# Fitting an antibody to ribosomal protein uL13

A tryptophan, the only one in the target sequence, sits in a loop at the centre of this site on large ribosomal subunit protein uL13. The binder is an antibody Fv. Every effect on binding described here is a computational judgement of a predicted structure, with nothing measured.

Target: MTKTTQAPEIKNYVIDASGRTLGRVASEAASVLLGKKSTSFVKYRLLPVRVTIENAQKLWLSERRIKGKDYTHYTGYPGGLRTTSMSDLIEKKGISEVIRRAVDGMLPRNKLRNERMKRLTITD

Starting design: VH: QVQLQESGPGLVKPSQTLSLTCSFSGFSLKKSPIRVGWIRQPSGKGLEWLAHIVSDDDKNYNPSLKSRLTISKDTSKNQVSLKITSVTAADTAVYFCARGARFTPKDDSWGQGTLVTVSS VL: DIQMTQSTSSLSASVGDRVTITCRASQSVGIFLNWYQQKPGKAVKLLIYWVSKLLSGVPSRFSGSGSGTDYTLTISSLQQEDFATYFCQQNTYRSSTFGQGTKLEIK

Structure prediction before any mutation:
Amino acid sequence: MTKTTQAPEIKNYVIDASGRTLGRVASEAASVLLGKKSTSFVKYRLLPVRVTIENAQKLWLSERRIKGKDYTHYTGYPGGLRTTSMSDLIEKKGISEVIRRAVDGMLPRNKLRNERMKRLTITD
Amino acid sequence: QVQLQESGPGLVKPSQTLSLTCSFSGFSLKKSPIRVGWIRQPSGKGLEWLAHIVSDDDKNYNPSLKSRLTISKDTSKNQVSLKITSVTAADTAVYFCARGARFTPKDDSWGQGTLVTVSS
Amino acid sequence: DIQMTQSTSSLSASVGDRVTITCRASQSVGIFLNWYQQKPGKAVKLLIYWVSKLLSGVPSRFSGSGSGTDYTLTISSLQQEDFATYFCQQNTYRSSTFGQGTKLEIK
Repeated sequence: MTKTTQAPEIKNYVIDASGRTLGRVASEAASVLLGKKSTSFVKYRLLPVRVTIENAQKLWLSERRIKGKDYTHYTGYPGGLRTTSMSDLIEKKGISEVIRRAVDGMLPRNKLRNERMKRLTITD
Repeated sequence: QVQLQESGPGLVKPSQTLSLTCSFSGFSLKKSPIRVGWIRQPSGKGLEWLAHIVSDDDKNYNPSLKSRLTISKDTSKNQVSLKITSVTAADTAVYFCARGARFTPKDDSWGQGTLVTVSS
Repeated sequence: DIQMTQSTSSLSASVGDRVTITCRASQSVGIFLNWYQQKPGKAVKLLIYWVSKLLSGVPSRFSGSGSGTDYTLTISSLQQEDFATYFCQQNTYRSSTFGQGTKLEIK
């Protein structure tokens, strides 16, 4: 059986992280998720794109970047603001989570943000 | 408990191929971006990285030796092998097998090493 | 290929001294810089990874620093068990090369 042509066309863009910096990889991924690679860019609509970032384990990371980045979150309790260093995040959740958070931070804060992040896959 | 054990021929004649096997336990090359690699140390000298293989079968070699090196893995046996062709006296060294991961280097581990002597 | 240079091959010091060992990379290695200790007849032991992160169980008198191409290992108050050879290693994805080593000897 041939594949049906009736399924929604979703374009998957592949970004190779090998030897590249976090900022450049994340910026490119965010741009693709916003549809800026398409000639029909429309910021108000969720375009049919997916992004796969490959070779996350081959990412280049500087000592300045790892020392200069902290992540904060609120635990929901009084006095519950927590700070996690990038090095702790890598050790706890892996380099893929660092990349994911960098992309997330580059997306506009609107109702499409969460759905755009679901369109992002990161592989080692 | 992570352990790595090198095995090799002990003595090899010049021009022959040196074959080394690293048998390991306490981890697997089926999951995670773990590397197993080979490092050698001639008597009284420094450490020379030779090659490593990753769980996804990506391979990297020391460029100055690349034409003589072949690394491979047997995931089912928990083994990594290295071949060095056309050996000379300069290849006499203690050969170490080592586990590593780029973003979790705290889990790195080395074998005890095996001496290989190239002598006619 | 990234070359790692430890310009000092041998360094004499006394127990209690502060010792600094240097390492230069031929190009930036990012965070991927480790320090190892090796005693005669033994395999290497990791001390420091990611330039400055101390491995669990390594005494706090050891510290690492540096950026770009220049890196240092410091022992703040040398102990008898610290006399050994120390290697820096770049651990970028494509290769994993070592400095020539610096032997730390009792004065």

Numbering runs sequentially along each chain. Binder residues are marked heavy or light, and all others are the target's. Each variant is made from and compared with the baseline, the best design so far.

At the start, heavy F103 rests against Q57, L61, I90 and I95, heavy R102 hydrogen-bonds to the target loop's backbone, and heavy D58 forms a salt bridge with K58. Light I31 makes a backbone hydrogen bond with L61, while light Y49, light W50 and light K53 meet the helix bearing D88 and E91.

## The central loop and hydrophobic patch

What do heavy F103S and light I31V do together?

They are expected to reduce affinity greatly. Serine removes the CDR-H3 ring that covers L61, I90 and I95, and valine shortens the CDR-L1 side chain lying against L61, S62, E63 and I66. Lost nonpolar packing is a likely cause, but the variant cannot be placed reliably on the target.

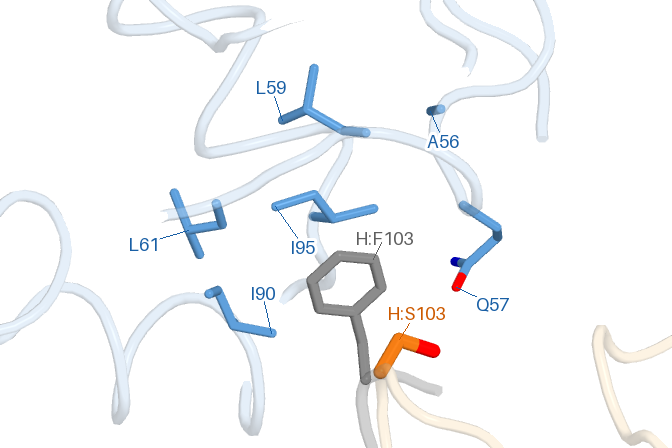
Heavy F103S laid onto the earlier pose near L61, I90 and I95, with the old side chain gray, the new one orange and target residues blue. Here and below, any dashes link polar atoms that lie close in one sampled model; some don't hold up in repeat predictions, and the text doesn't count them.

How does heavy F103M fare alongside light Y93I?

Predicted affinity falls. Both replacements are hydrophobic, but each removes a ring, one from the patch around L61 and the other, in CDR-L3, from beside K58. Flat shape may matter, though there is no dependable model of the new contacts.

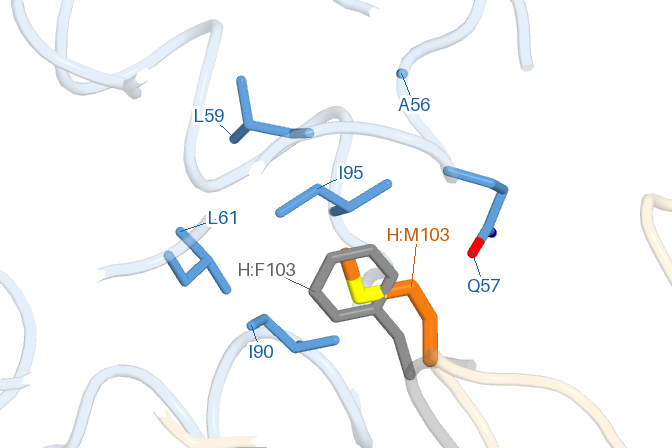
Heavy F103M beside target Q57, L61, I90 and I95.

What about heavy P33L with light I31F?

A large loss of affinity is expected. The CDR-H1 proline that touches Q57 becomes a more flexible leucine, and a bulky ring replaces the isoleucine beside L61. Crowding is possible, but the binding arrangement is uncertain and neither mutation can be singled out.

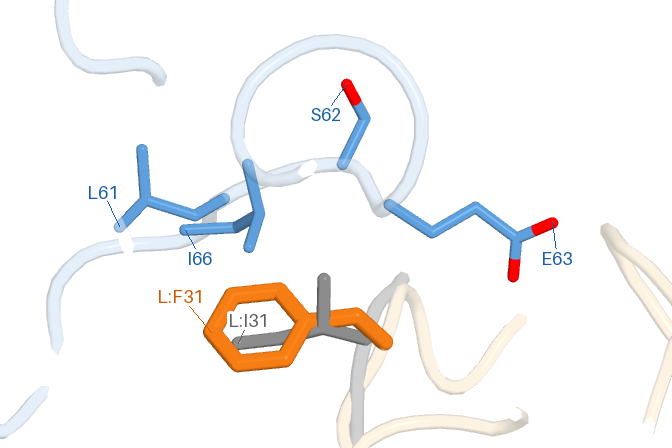
Light I31F beside target L61, S62, E63 and I66.

What happens with heavy P33K alone?

This mutation is expected to enhance affinity greatly, and the variant becomes the baseline. Lysine keeps the contact with Q57 and also reaches D124, while light F32 comes to rest against the central tryptophan, W60. A longer side chain probably helps, and its positive charge may suit the acidic D124.

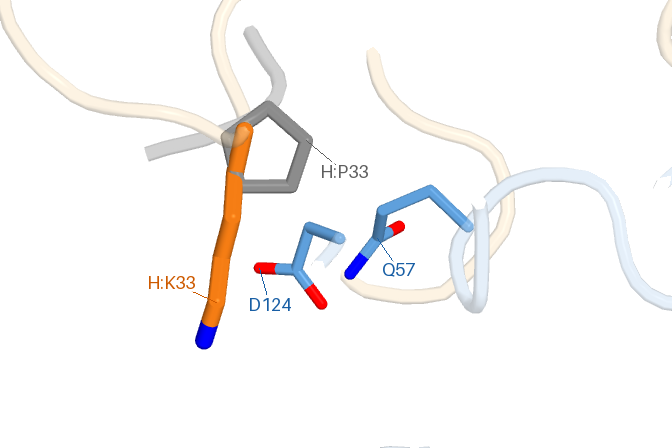
Heavy P33K with target Q57 and D124.

## Around the light chain's contacts

What follows from heavy T104R plus light V51Y?

Expected affinity rises, and both mutations are carried forward. In CDR-H3, threonine has no steady target contact and arginine only grazes Q57 and D124. In CDR-L2, tyrosine lies against E63 as valine does, but offers a broader surface. Heavy F103 also regains contact with L61. The gain belongs to the pair.

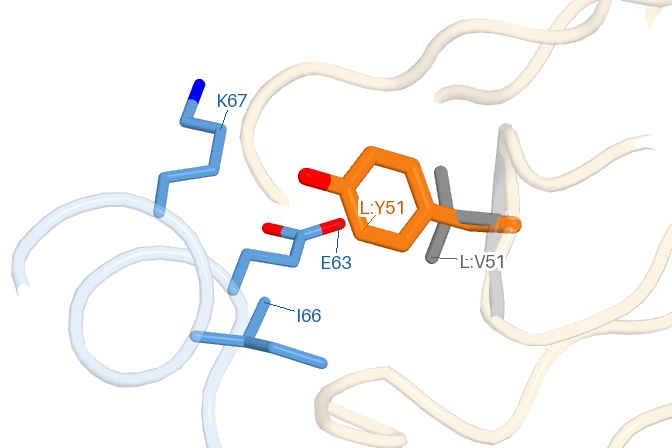
Light V51Y near target E63, I66 and K67.

Does light Y93W make a difference?

Affinity is expected to stay about the same, so the baseline keeps tyrosine. Tyrosine touches S18 and K58, whereas tryptophan touches only K58. Either ring seems an adequate surface for the long lysine side chain.

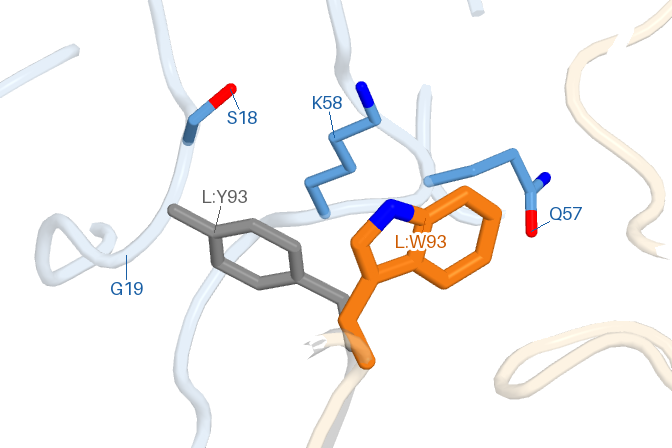
Light Y93W near target S18, G19, Q57 and K58.

What is the effect of light Y51T?

It is expected to reduce affinity. Tyrosine leans on E63, but threonine makes no lasting contact with the target. Since both carry a hydroxyl, the reach and surface of the ring are the likelier assets.

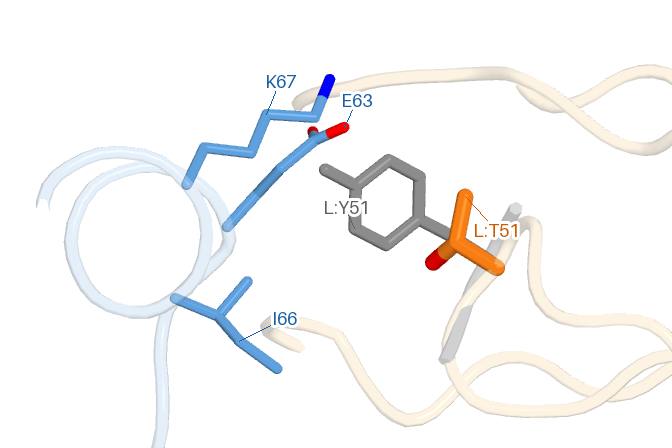
Light Y51T with target E63, I66 and K67.

How do heavy R104Y and light K53F affect the design?

Predicted affinity drops steeply. The arginine only brushes the target, but the lysine forms a salt bridge with D88 that phenylalanine cannot make. Removing positive charge near acidic residues is a plausible cause, although the mutations are not separated and no trustworthy pose emerges.

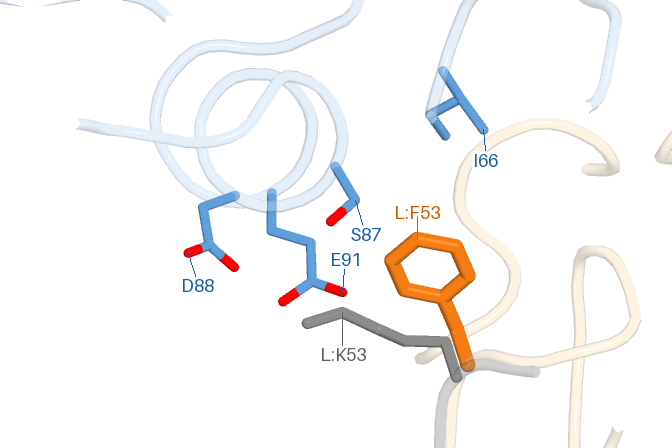
Light K53F laid onto the earlier pose near target S87, D88 and E91.

What does light F32I do on its own?

It is expected to reduce affinity sharply. This CDR-L1 phenylalanine sits against W60 and L61, and with isoleucine the complex is no longer modelled with confidence. Hydrophobicity alone appears insufficient, perhaps because a branched side chain cannot meet the tryptophan as a flat ring does.

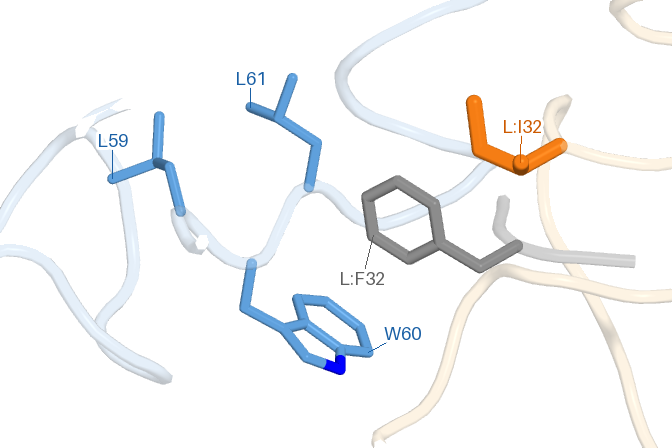
Light F32I beside target L59, W60 and L61.

And light Y51F?

Predicted affinity is essentially unchanged, and tyrosine stays. Phenylalanine keeps the contact with E63 and adds one with K67. Taken with the threonine variant, this suggests that the ring matters and the hydroxyl is dispensable.

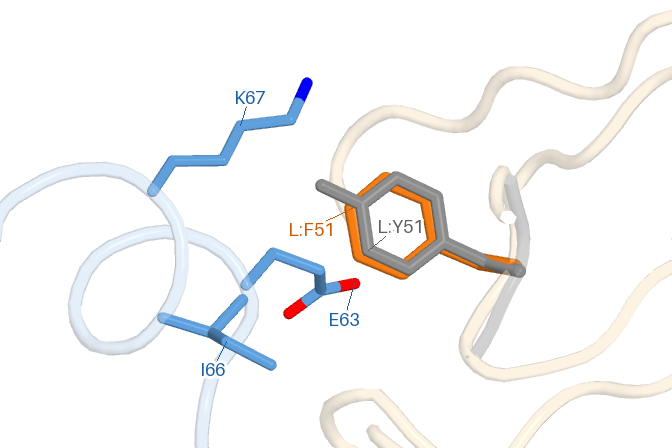
Light Y51F beside target E63, I66 and K67.

## The Q57 and D124 side

What comes of pairing heavy K33Y with heavy R102Q?

The pair is expected to enhance affinity, and both mutations join the baseline. Tyrosine still lies against Q57 and D124, though it gives up the lysine's hydrogen bonds to N55 and the D124 backbone. Glutamine keeps the arginine's hydrogen bonds to the backbone of Q57 and L59 but lets go of K58. These contacts do not explain the gain, but neither position seems to require a positive charge.

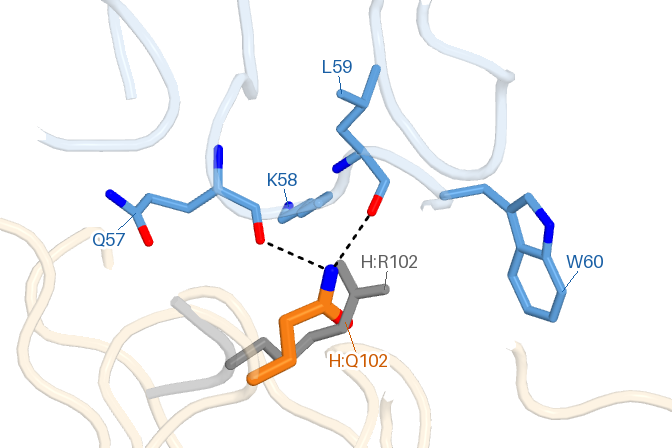
Heavy R102Q along target Q57, K58, L59 and W60.

How does heavy Y33E with light W50Y compare?

Lower affinity is expected. Glutamate keeps the Q57 contact but puts a negative charge near D124, where repulsion is likely. In CDR-L2, tryptophan covers S87, I90 and E91, while the smaller tyrosine meets I66 and S87. Elsewhere, heavy S32 gains a hydrogen bond to the D124 backbone and heavy D56 a salt bridge with K58, but light I31 leaves E63 and light K53 leaves S87. Either mutation could be responsible.

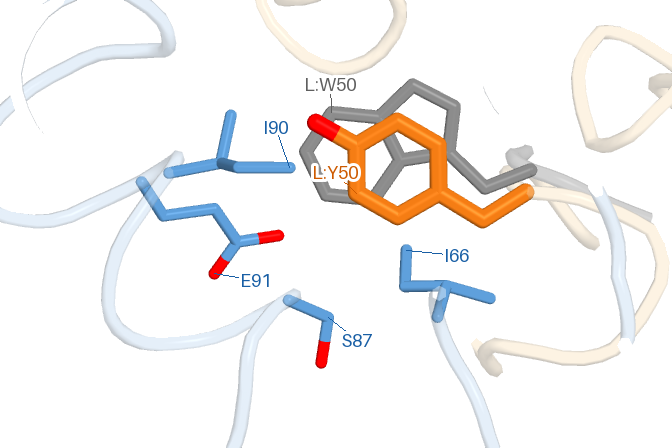
Light W50Y among target I66, S87, I90 and E91.

What if heavy Y33F is combined with light Y93K?

This variant is expected to lose much affinity. It removes a hydroxyl beside Q57 and D124 and swaps the ring against K58 for another lysine. Like charges may repel there, but with no reliable pose, a role for the missing hydroxyl cannot be excluded.

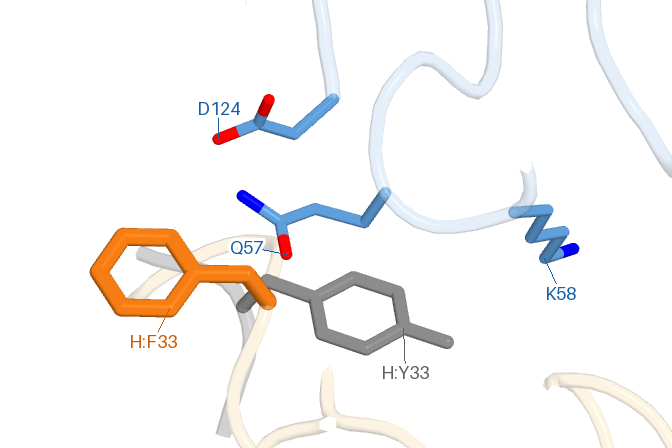
Heavy Y33F laid onto the earlier pose near target Q57, K58 and D124.

## The stretch from K58 to K67

Where do light G30R and light I31L lead?

Together they are expected to reduce affinity. Glycine only skims the stretch from W60 to E63, whereas arginine lies against W60 and E63 and hydrogen-bonds to the L61 backbone. Leucine, however, loses the isoleucine's backbone bond with L61 and shifts toward K67. Heavy Q102 also loses its bonds to Q57 and L59, and heavy F103 parts from L59. This looser hold on the loop seems to outweigh new contacts, including a salt bridge from heavy D56 to K58.

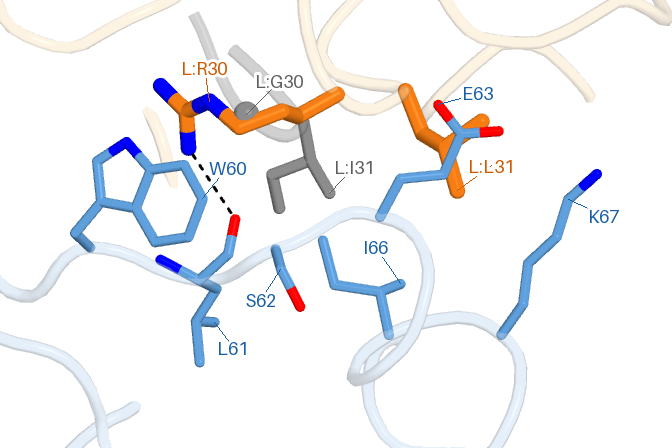
Light I31L and light G30R near target W60, L61, E63, I66 and K67.

What happens with two serines, heavy F103S and light Y93S?

Affinity is predicted to fall a long way. Small polar groups replace the rings on the hydrophobic patch and on K58, and the binder's placement becomes uncertain. Every variant that replaces heavy F103 fares worse, which suggests that it is an anchor, though each also carries a second mutation.

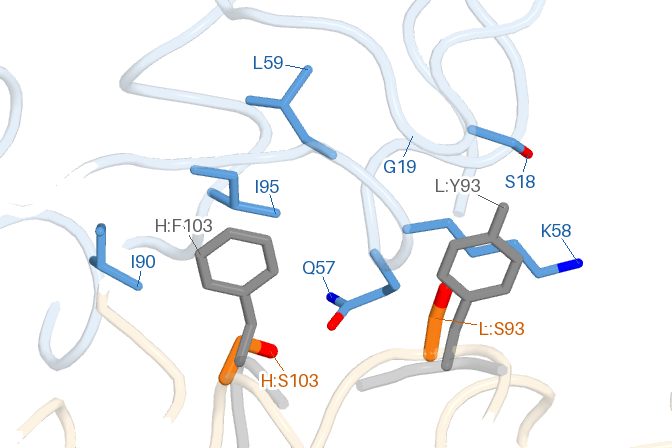
Heavy F103S and light Y93S laid onto the earlier pose near target Q57, K58, L59, I90 and I95.

How does light G30F behave with light I31V?

A large reduction in affinity is expected, so the baseline stands. Phenylalanine reaches E63, I66 and K67, but valine retains only I66 and loses the backbone bond with L61. Light Y51 and light Y71 both release E63, while light S67 gains a hydrogen bond to it and heavy D56 pairs with K58. Again, new contacts seem unable to make up for displacing light residue 31 from the loop.

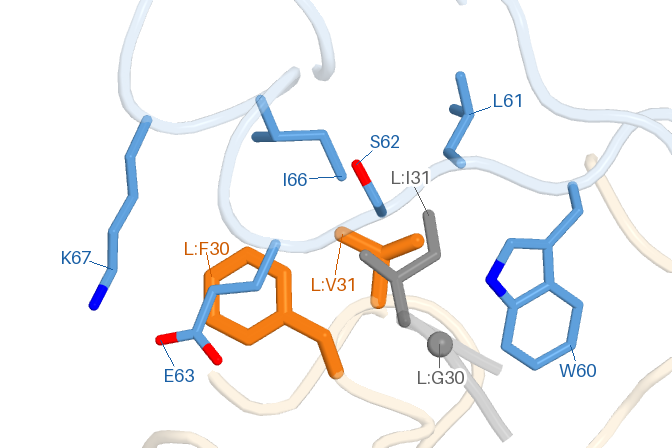
Light I31V and light G30F near target L61, S62, E63, I66 and K67.

## The interface as a whole

The best design carries heavy P33Y, heavy R102Q, heavy T104R and light V51Y. It is expected to bind far more tightly than the start, and its interface is modelled with confidence.

Final design: VH: QVQLQESGPGLVKPSQTLSLTCSFSGFSLKKSYIRVGWIRQPSGKGLEWLAHIVSDDDKNYNPSLKSRLTISKDTSKNQVSLKITSVTAADTAVYFCARGAQFRPKDDSWGQGTLVTVSS VL: DIQMTQSTSSLSASVGDRVTITCRASQSVGIFLNWYQQKPGKAVKLLIYWYSKLLSGVPSRFSGSGSGTDYTLTISSLQQEDFATYFCQQNTYRSSTFGQGTKLEIK

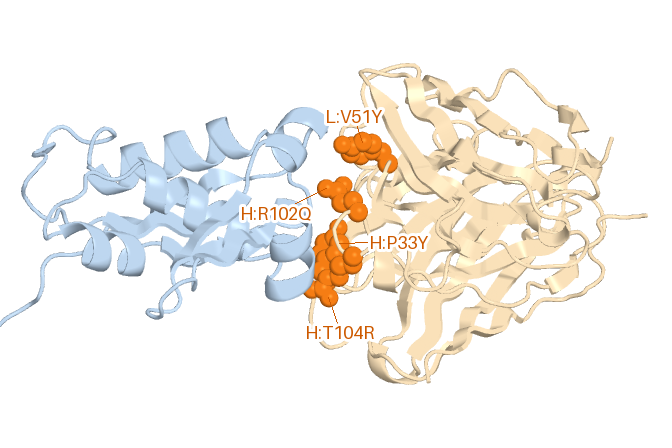
The final complex, with the target pale blue, the binder pale orange and side chains that differ from the start as orange spheres.

At the centre, the predictions favor aromatic packing and backbone hydrogen bonds. Light F32 meets W60, heavy F103 covers the patch around L61, I90 and I95, and light I31 and heavy Q102 hold the loop's backbone. At the edges, they favor a long or aromatic side chain at heavy 33, best as tyrosine alongside heavy Q102, and rings at light 51 and light 93. The acidic helix is met by light W50, a hydrogen bond from light Y49, and salt bridges from light K53 to D88 and heavy K106 to E91.

The clearest things to avoid are losing the rings at light 32 and light 51. On the less direct evidence of paired mutations, the predictions also disfavor replacing heavy F103, light I31, light W50 or light K53, and placing like charges beside D124 or K58.